# Side-chain swaps in an antibody against a methyltransferase subunit

The target was the methyltransferase subunit of a type I restriction-modification system, or possibly one domain of it: MAETNTSNVGFEKQIWDAACVLRGNLDASEYKSVVLGLIFLKYISDRFEVKYQELVDEGDGFEEDKDEYTAENIFFVPENARWSVIAAAAHTSEIGTVIDDAMRAIEQENKRLKDILPKNFARQELDKRRLGDVVDLFTNIQR

The starting antibody Fv was: VH: EVQLVESGGGLVQPGGSLRLSCAASGFIFLQYQMSWVRQAPGKGPEWVANIYPDGKNKHYVDSVKGRFTISRDNAKNSLYLQMNSLRAEDTAVYYCARYNSNDKYFDYWGQGTLVTVSS VL: DIQMTQSPSSLSASVGDRVTVTCRASEFIRGYLNWYQQKPGKAPKVLIYAADNLQSGVPSRFSGSGSGTDFTLTISSLQPEDFATYYCQQSNSKTLTFGQGTKLEIK

Modelled complex:
Amino acid sequence: MAETNTSNVGFEKQIWDAACVLRGNLDASEYKSVVLGLIFLKYISDRFEVKYQELVDEGDGFEEDKDEYTAENIFFVPENARWSVIAAAAHTSEIGTVIDDAMRAIEQENKRLKDILPKNFARQELDKRRLGDVVDLFTNIQR
Amino acid sequence: EVQLVESGGGLVQPGGSLRLSCAASGFIFLQYQMSWVRQAPGKGPEWVANIYPDGKNKHYVDSVKGRFTISRDNAKNSLYLQMNSLRAEDTAVYYCARYNSNDKYFDYWGQGTLVTVSS
Amino acid sequence: DIQMTQSPSSLSASVGDRVTVTCRASEFIRGYLNWYQQKPGKAPKVLIYAADNLQSGVPSRFSGSGSGTDFTLTISSLQPEDFATYYCQQSNSKTLTFGQGTKLEIK
């Protein structure tokens, strides 16, 4: 993890807080993958939600039309991959599967992401209570 | 295997109320948009209402707006339809249906529950 | 609301026949058109989605075609289990609408 200048202090804090939640469950290389995967998922979700709300406000019913997003280089987030679904699953035994399904669904709808997103959140070695706590942490992140 | 089981149908007088339930199993319920679709005797299906996975985004056919409320409990894997101010034209078999939002079709349906509105 | 008109409303055919059913939308729906089969006393079952995609587990004798406003379901060689009512349904708008149905009966 590279040292960053003061303009990036908030991003490093978000990584640090998430790493502290996962400490003791995984070794360093594994929790970095989990944290970075979730950060990227949250980033994709936040950009999608901004455009989604813009389309809802226009009122023409295009908010579920993938072409409206790809025209602006915004990744389309399918319904089962939206952060509201992930957040609702945070404290269920299914959180790992829900995240893996979200990653798969995003890749299916956005071929430029094929095989990029991590899909091992359901593995037994990952403590699902701690994973849910990290999801809660990111749910409250402001960009 | 995906299963959807409706309950709560019955005979009711005009102006009355009923609450339909749908118990879901065999899939992660909280990932799916769900709908109620009804079918009056001798007629084609009519979509009634949908609800997004988060339980907040909902839509209704105009004829039931203000009278019907769709809701879900993701912890109980259950979908509901509260029907108030019932009318004779609401008489139908009510189906719980799972929506494939990527390809925009109903991929699984329950067996249905009959609602009869009659004096 | 988008009105869906099916034709014919009923049809008699024999086992082995090639059968076509048509569906017309009152406005442009792109390719967001689905076909369902329903047997008496049972819920509808999807056959074709997005105009021409065959649902998993549905026999290959079923096919769909069309775009825009005019759509067709074809059964290439009718089997005894295919006698049912068929519905088209559009998902282009938030208000989903079904056709009135085509009843396929044994001749």

The site combined acidic loop residues, including Glu63, Glu64 and Asp65, with a helical surface bearing Glu79, Val85, Ala89 and Val98. All structures and binding effects here came from structure prediction, not laboratory tests.

Antibody residues carry H: or L: for heavy or light chain and are numbered sequentially along each. Unprefixed residues are the target's. Each mutant was compared with its parent, the best design so far.

## Alanine at H:33, arginine at H:52

With alanine in place of H:Gln33 and arginine in place of H:Tyr52, predicted binding deteriorated sharply. The glutamine had hydrogen-bonded to Glu79, while the tyrosine had bonded to Glu64 and rested against both glutamates. The mutant had no reliable docking position, and either swap could have been responsible.

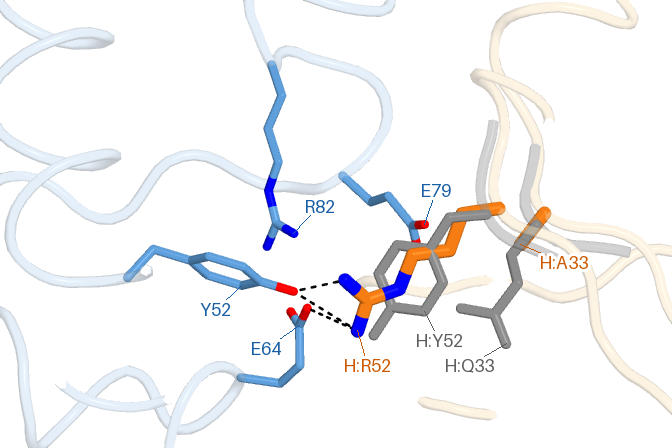
H:Arg52 and H:Ala33 near Glu64 and Glu79, with old side chains gray, new ones orange and target residues blue. Here and below, any dashes link polar atoms that lie close in one sampled model; only those that persist from model to model count as bonds in the text.

## Phenylalanine at H:52

Putting phenylalanine in place of H:Tyr52 made little difference to predicted binding. The ring still lay against Glu64 and Glu79, and H:Pro53 gained contact with Glu79. The lost hydroxyl bond to Glu64 was apparently dispensable. The parent stayed.

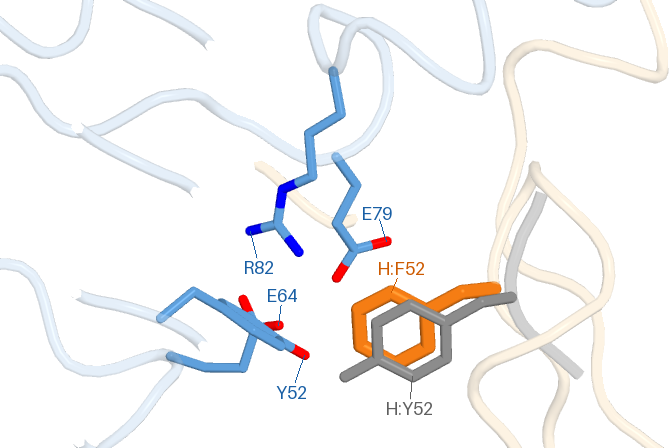
H:Phe52 beside Glu64 and Glu79.

## Threonine at H:101, phenylalanine at L:30

As a result of threonine in place of H:Ser101 and phenylalanine in place of L:Arg30, computed affinity fell steeply. The serine had touched Glu79, and the arginine had only grazed Asp65. With no dependable model of the complex, those light contacts left the loss unexplained.

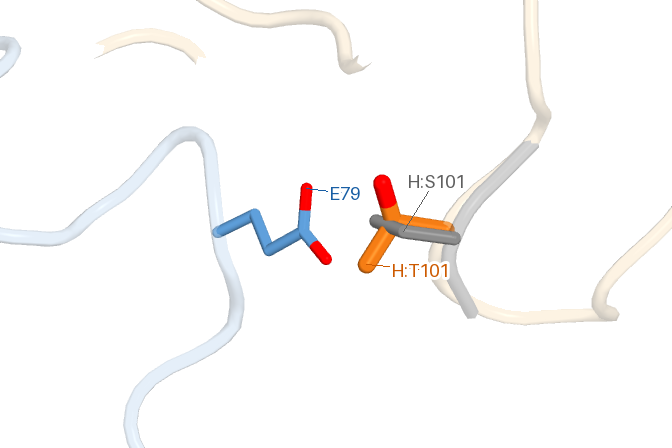
H:Thr101 near Glu79, overlaid on the parent's pose.

## Glutamate at H:28, glycine at H:30

Predicted affinity with glutamate in place of H:Ile28 and glycine in place of H:Leu30 stood far below the parent's. The isoleucine had nestled against Glu94, Thr97 and Val98, and the leucine against Ala89. No convincing complex emerged, plausibly because the swaps removed nonpolar surface and brought negative charge toward Glu94.

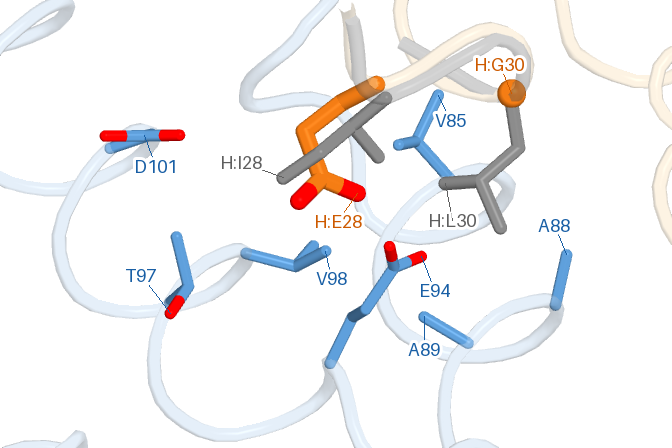
H:Glu28 and H:Gly30 near Ala89, Glu94 and Val98, overlaid on the parent's pose.

## Tyrosine at H:28, valine at H:52

For tyrosine in place of H:Ile28 and valine in place of H:Tyr52, modelled binding was much poorer. The placement became uncertain. Tyrosine may have fitted badly against Thr97 and Val98, or valine may have been too short to reach Glu64 and Glu79.

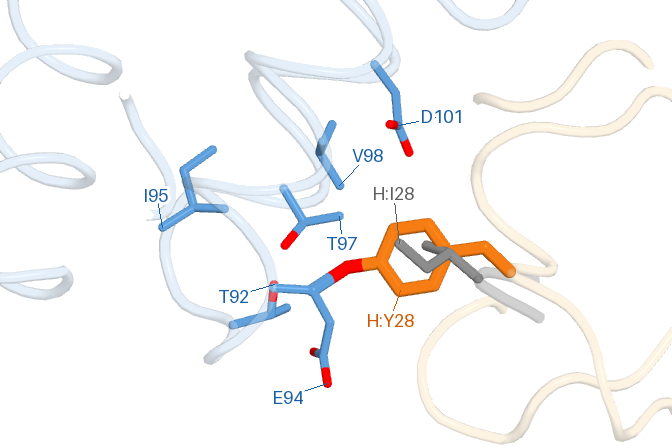
H:Tyr28 near Glu94, Thr97 and Val98.

## Valine at H:54

Introducing valine in place of H:Asp54 was predicted to tighten binding. Aspartate had merely brushed Ser84, whereas valine settled against Ser84 and Val85. A nonpolar side chain probably suited this uncharged patch better than a carboxylate, which is costly to strip of water. This mutant became the parent.

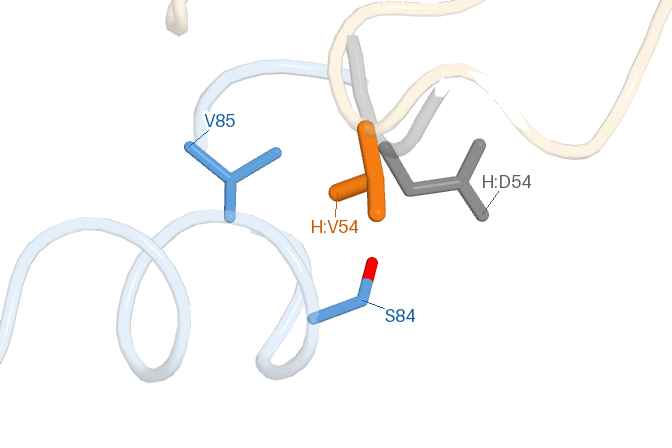
H:Val54 beside Ser84 and Val85.

## Isoleucine at H:31, aspartate at H:54

With isoleucine in place of H:Gln31 and aspartate in place of H:Val54, computed affinity dropped sharply. The glutamine had touched Asn80 and hydrogen-bonded to Asp101, a bond isoleucine's side chain cannot make. The starting design had docked with H:Asp54, so this mutant's failure to dock reliably pointed to the isoleucine.

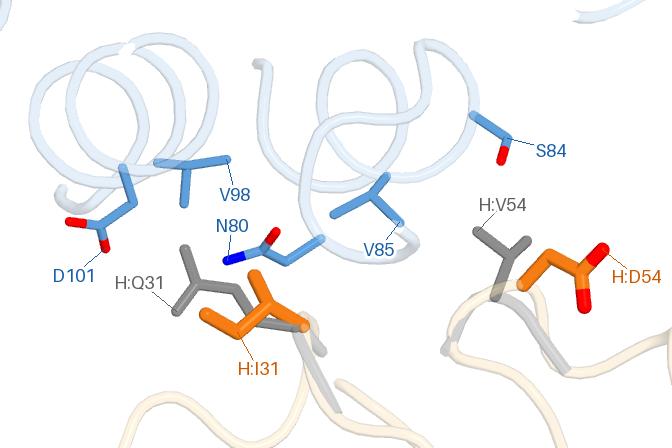
H:Ile31 and H:Asp54 near Asn80, Val85 and Asp101, overlaid on the parent's pose.

## Glutamine at H:52, serine at L:32

Predicted affinity with glutamine in place of H:Tyr52 and serine in place of L:Tyr32 rose above the parent's. Glutamine gave up the ring's packing and the Glu64 bond but hydrogen-bonded to Glu79. H:Pro53 also met Glu79, and H:Gln31 traded Asn80 packing for Val98. Neither residue at L:32 steadily touched the target, yet the swaps' contributions could not be separated. Both were carried forward.

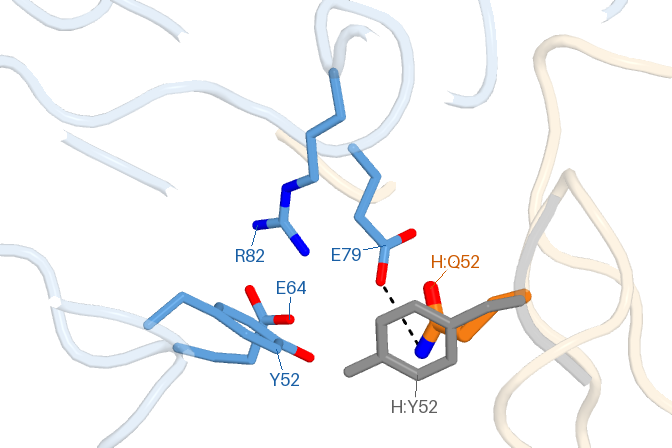
H:Gln52 near Glu64 and Glu79.

## Phenylalanine at H:28, isoleucine at H:53

For phenylalanine in place of H:Ile28 and isoleucine in place of H:Pro53, modelled binding worsened greatly. The ring kept Glu94 and Val98 but lost Thr97. H:Ile53 added Asn80 packing and a backbone hydrogen bond to Glu79, while H:Gln52 lost its own bond to that glutamate. The extra bulk may have disturbed the fit at either position.

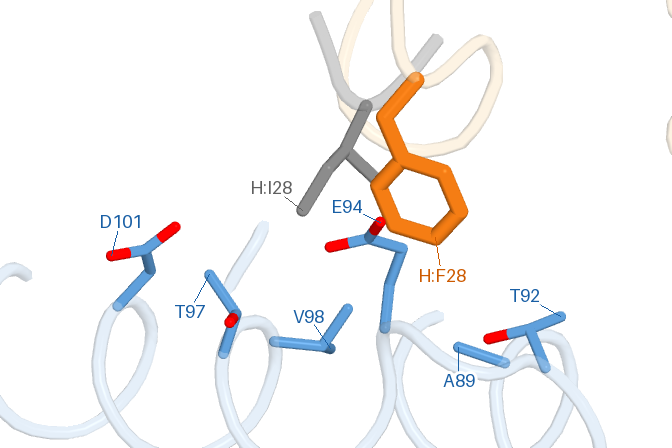
H:Phe28 near Glu94, Thr97 and Val98.

## Alanine at H:53, phenylalanine at H:99

Adding alanine in place of H:Pro53 and phenylalanine in place of H:Tyr99 strengthened predicted binding. Unlike proline, alanine has a backbone NH to donate, and its backbone bonded to Glu79, though it lost touch with Val85. H:Val54 reached Ala88, H:Gln52 switched its bond from Glu79 to the target's Tyr52, and H:Gln31 returned from Val98 to Asn80.

H:99 made no lasting target contact before or after, but an indirect contribution remained possible. Both swaps entered the parent.

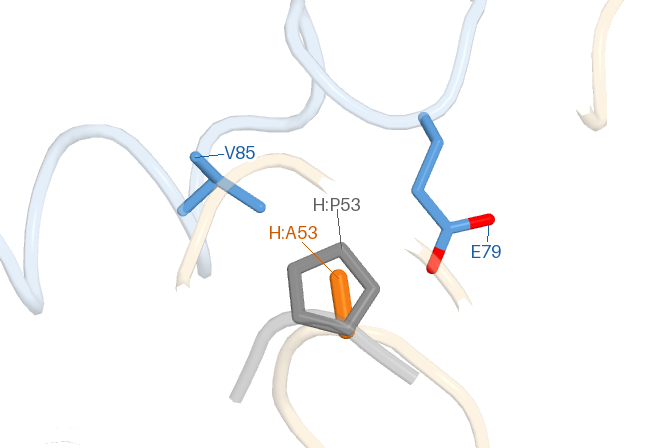
H:Ala53 near Glu79 and Val85.

## Alanine at H:54, asparagine at H:101

As a result of alanine in place of H:Val54 and asparagine in place of H:Ser101, computed affinity decreased markedly. No trustworthy complex was found. Alanine would cover less of Ser84, Val85 and Ala88, and asparagine might fit poorly where serine had by now hydrogen-bonded to Glu79.

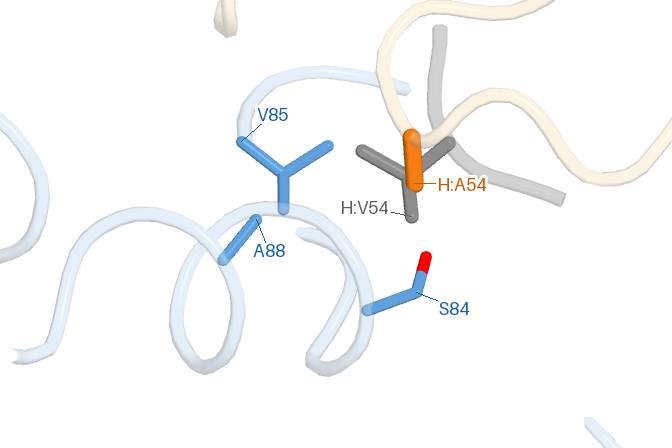
H:Ala54 near Ser84, Val85 and Ala88.

## Proline at H:54, phenylalanine at L:30

Modelled affinity with proline in place of H:Val54 and phenylalanine in place of L:Arg30 lay well below the parent's. Docking was unresolved. In this parent the arginine formed salt bridges with Asp65 and Asp67, which phenylalanine could not replace. Proline may also have bent the loop that held valine against the helix.

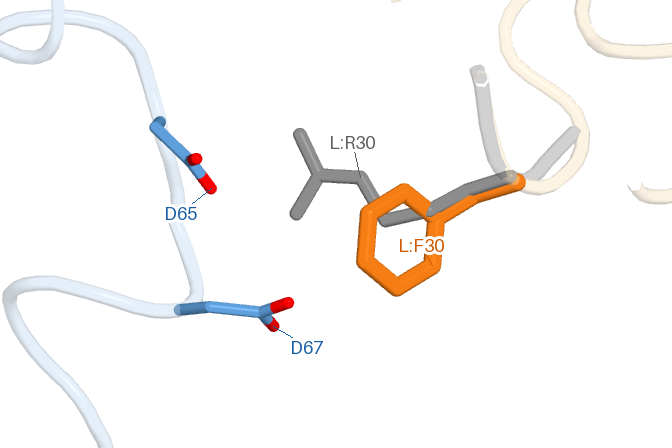
L:Phe30 near Asp65 and Asp67, overlaid on the parent's pose.

## Isoleucine at H:101, glutamine at H:104

For isoleucine in place of H:Ser101 and glutamine in place of H:Lys104, predicted binding deteriorated severely. The swaps removed the hydroxyl facing Glu79 and the charge of a lysine that had lain against Glu64 and bonded to its backbone. Either loss might explain why no secure binding position emerged.

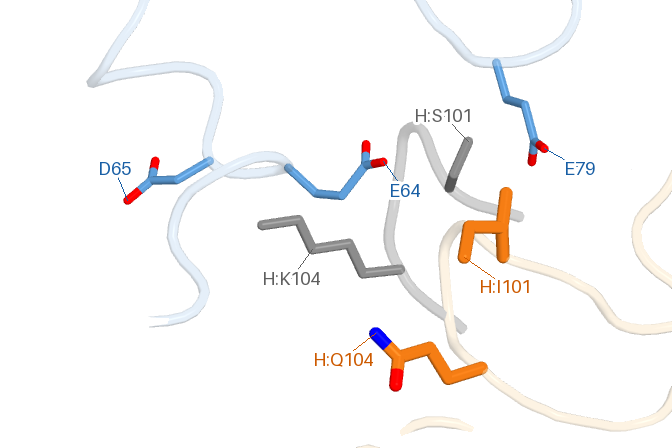
H:Ile101 and H:Gln104 near Glu64, Asp65 and Glu79.

## Valine at H:28, asparagine at H:101

Putting valine in place of H:Ile28 and asparagine in place of H:Ser101 was predicted to weaken binding greatly. The shorter valine kept Glu94 but lost Thr97 and Val98. Elsewhere, H:Gln52 let go of Tyr52, and L:Lys94 of Gly61. Asparagine preserved the Glu79 bond, making the lost packing a plausible cause, though an unproven one.

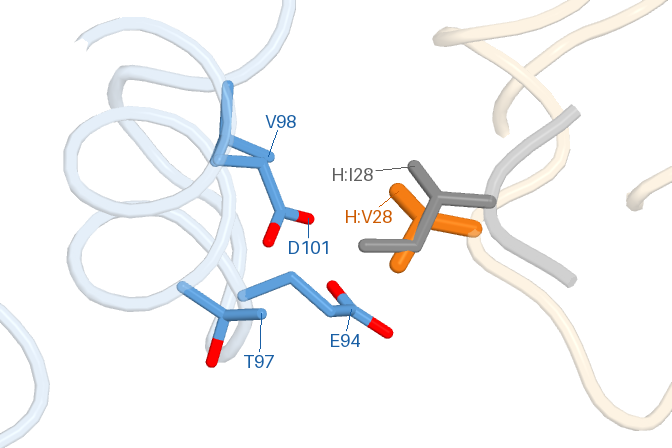
H:Val28 near Glu94, Thr97 and Val98.

## Arginine at H:52

With arginine in place of H:Gln52, computed affinity fell a long way. Arginine formed salt bridges with Glu64 and Glu79 but sat close to the like charge of Arg82. Hydrogen bonds to Tyr52 from both H:52 and H:Asn57 disappeared, as did L:Lys94's contact with Gly61. Repulsion and lost contacts seem to have outweighed the new ion pairs.

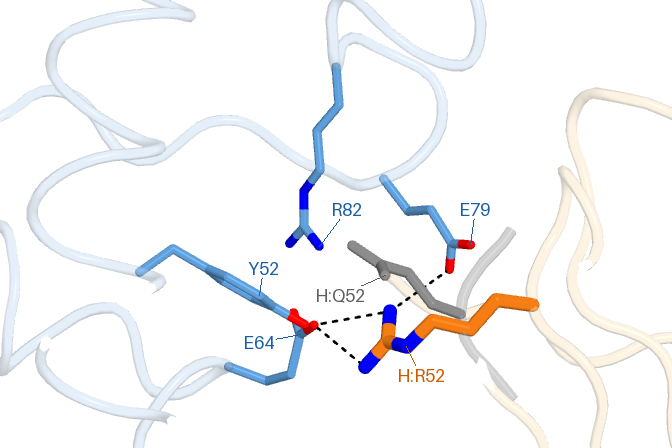
H:Arg52 among Tyr52, Glu64, Glu79 and Arg82.

## Leucine at H:53, serine at H:57

Predicted affinity with leucine in place of H:Ala53 and serine in place of H:Asn57 stood far below the parent's. Leucine kept the backbone bond to Glu79 and added packing against Asn80 and Val85, but serine lost asparagine's bonds to Tyr52 and Glu63. The antibody shifted: H:Leu30 gained Val85, while H:Gln31 left Asn80, H:Gln52 left Tyr52 and H:Val54 left Ala88. Either swap could have driven the movement.

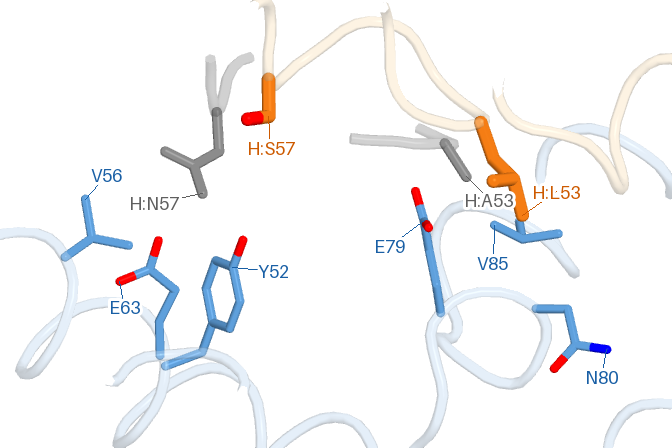
H:Leu53 and H:Ser57 near Tyr52, Glu63, Glu79 and Val85.

## What this target wants

The best design carried H:Gln52, H:Ala53, H:Val54, H:Phe99 and L:Ser32. Its interface was confidently modelled, and it was predicted to bind far better than the starting antibody.

Its sequence was: VH: EVQLVESGGGLVQPGGSLRLSCAASGFIFLQYQMSWVRQAPGKGPEWVANIQAVGKNKHYVDSVKGRFTISRDNAKNSLYLQMNSLRAEDTAVYYCARFNSNDKYFDYWGQGTLVTVSS VL: DIQMTQSPSSLSASVGDRVTVTCRASEFIRGSLNWYQQKPGKAPKVLIYAADNLQSGVPSRFSGSGSGTDFTLTISSLQPEDFATYYCQQSNSKTLTFGQGTKLEIK

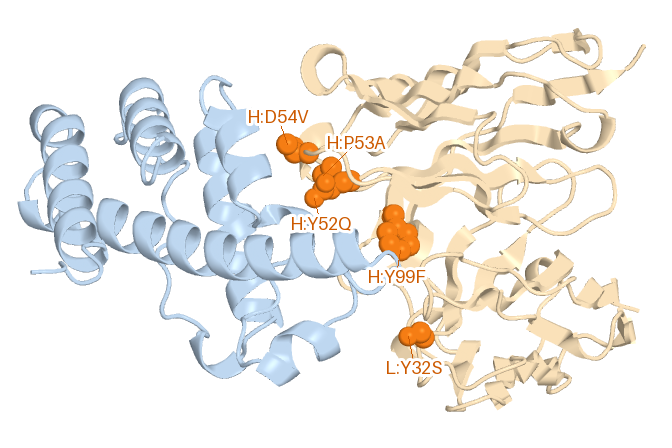
The final complex, with the target pale blue, the antibody pale orange and side chains differing from the start as orange spheres.

Along the helices, the predictions favored aliphatic side chains: H:Ile28 against Thr97 and Val98, H:Leu30 against Ala88 and Ala89, and H:Val54 against Ser84, Val85 and Ala88. Only that valine's benefit was isolated by a single swap.

Around Glu79 they favored neutral hydrogen-bond donors, namely H:Gln33, H:Ser101 and the backbone of a small H:Ala53. Other polar links ran from H:Gln31 to Asp101, from H:Gln52 and H:Asn57 to Tyr52, and from H:Asn57 and H:His59 to Glu63. Positive side chains lined the acidic loop, with L:Arg30 at Asp65 and Asp67, H:Lys104 at Glu64 and L:Lys94 at Gly59 to Gly61.

The predictions argued against arginine at H:52, close to Arg82, and against aspartate at H:54 and isoleucine at H:31. More tentatively, since the evidence came from paired swaps, they disfavored replacing H:Ile28, H:Ser101 or L:Arg30 and adding bulk at H:53.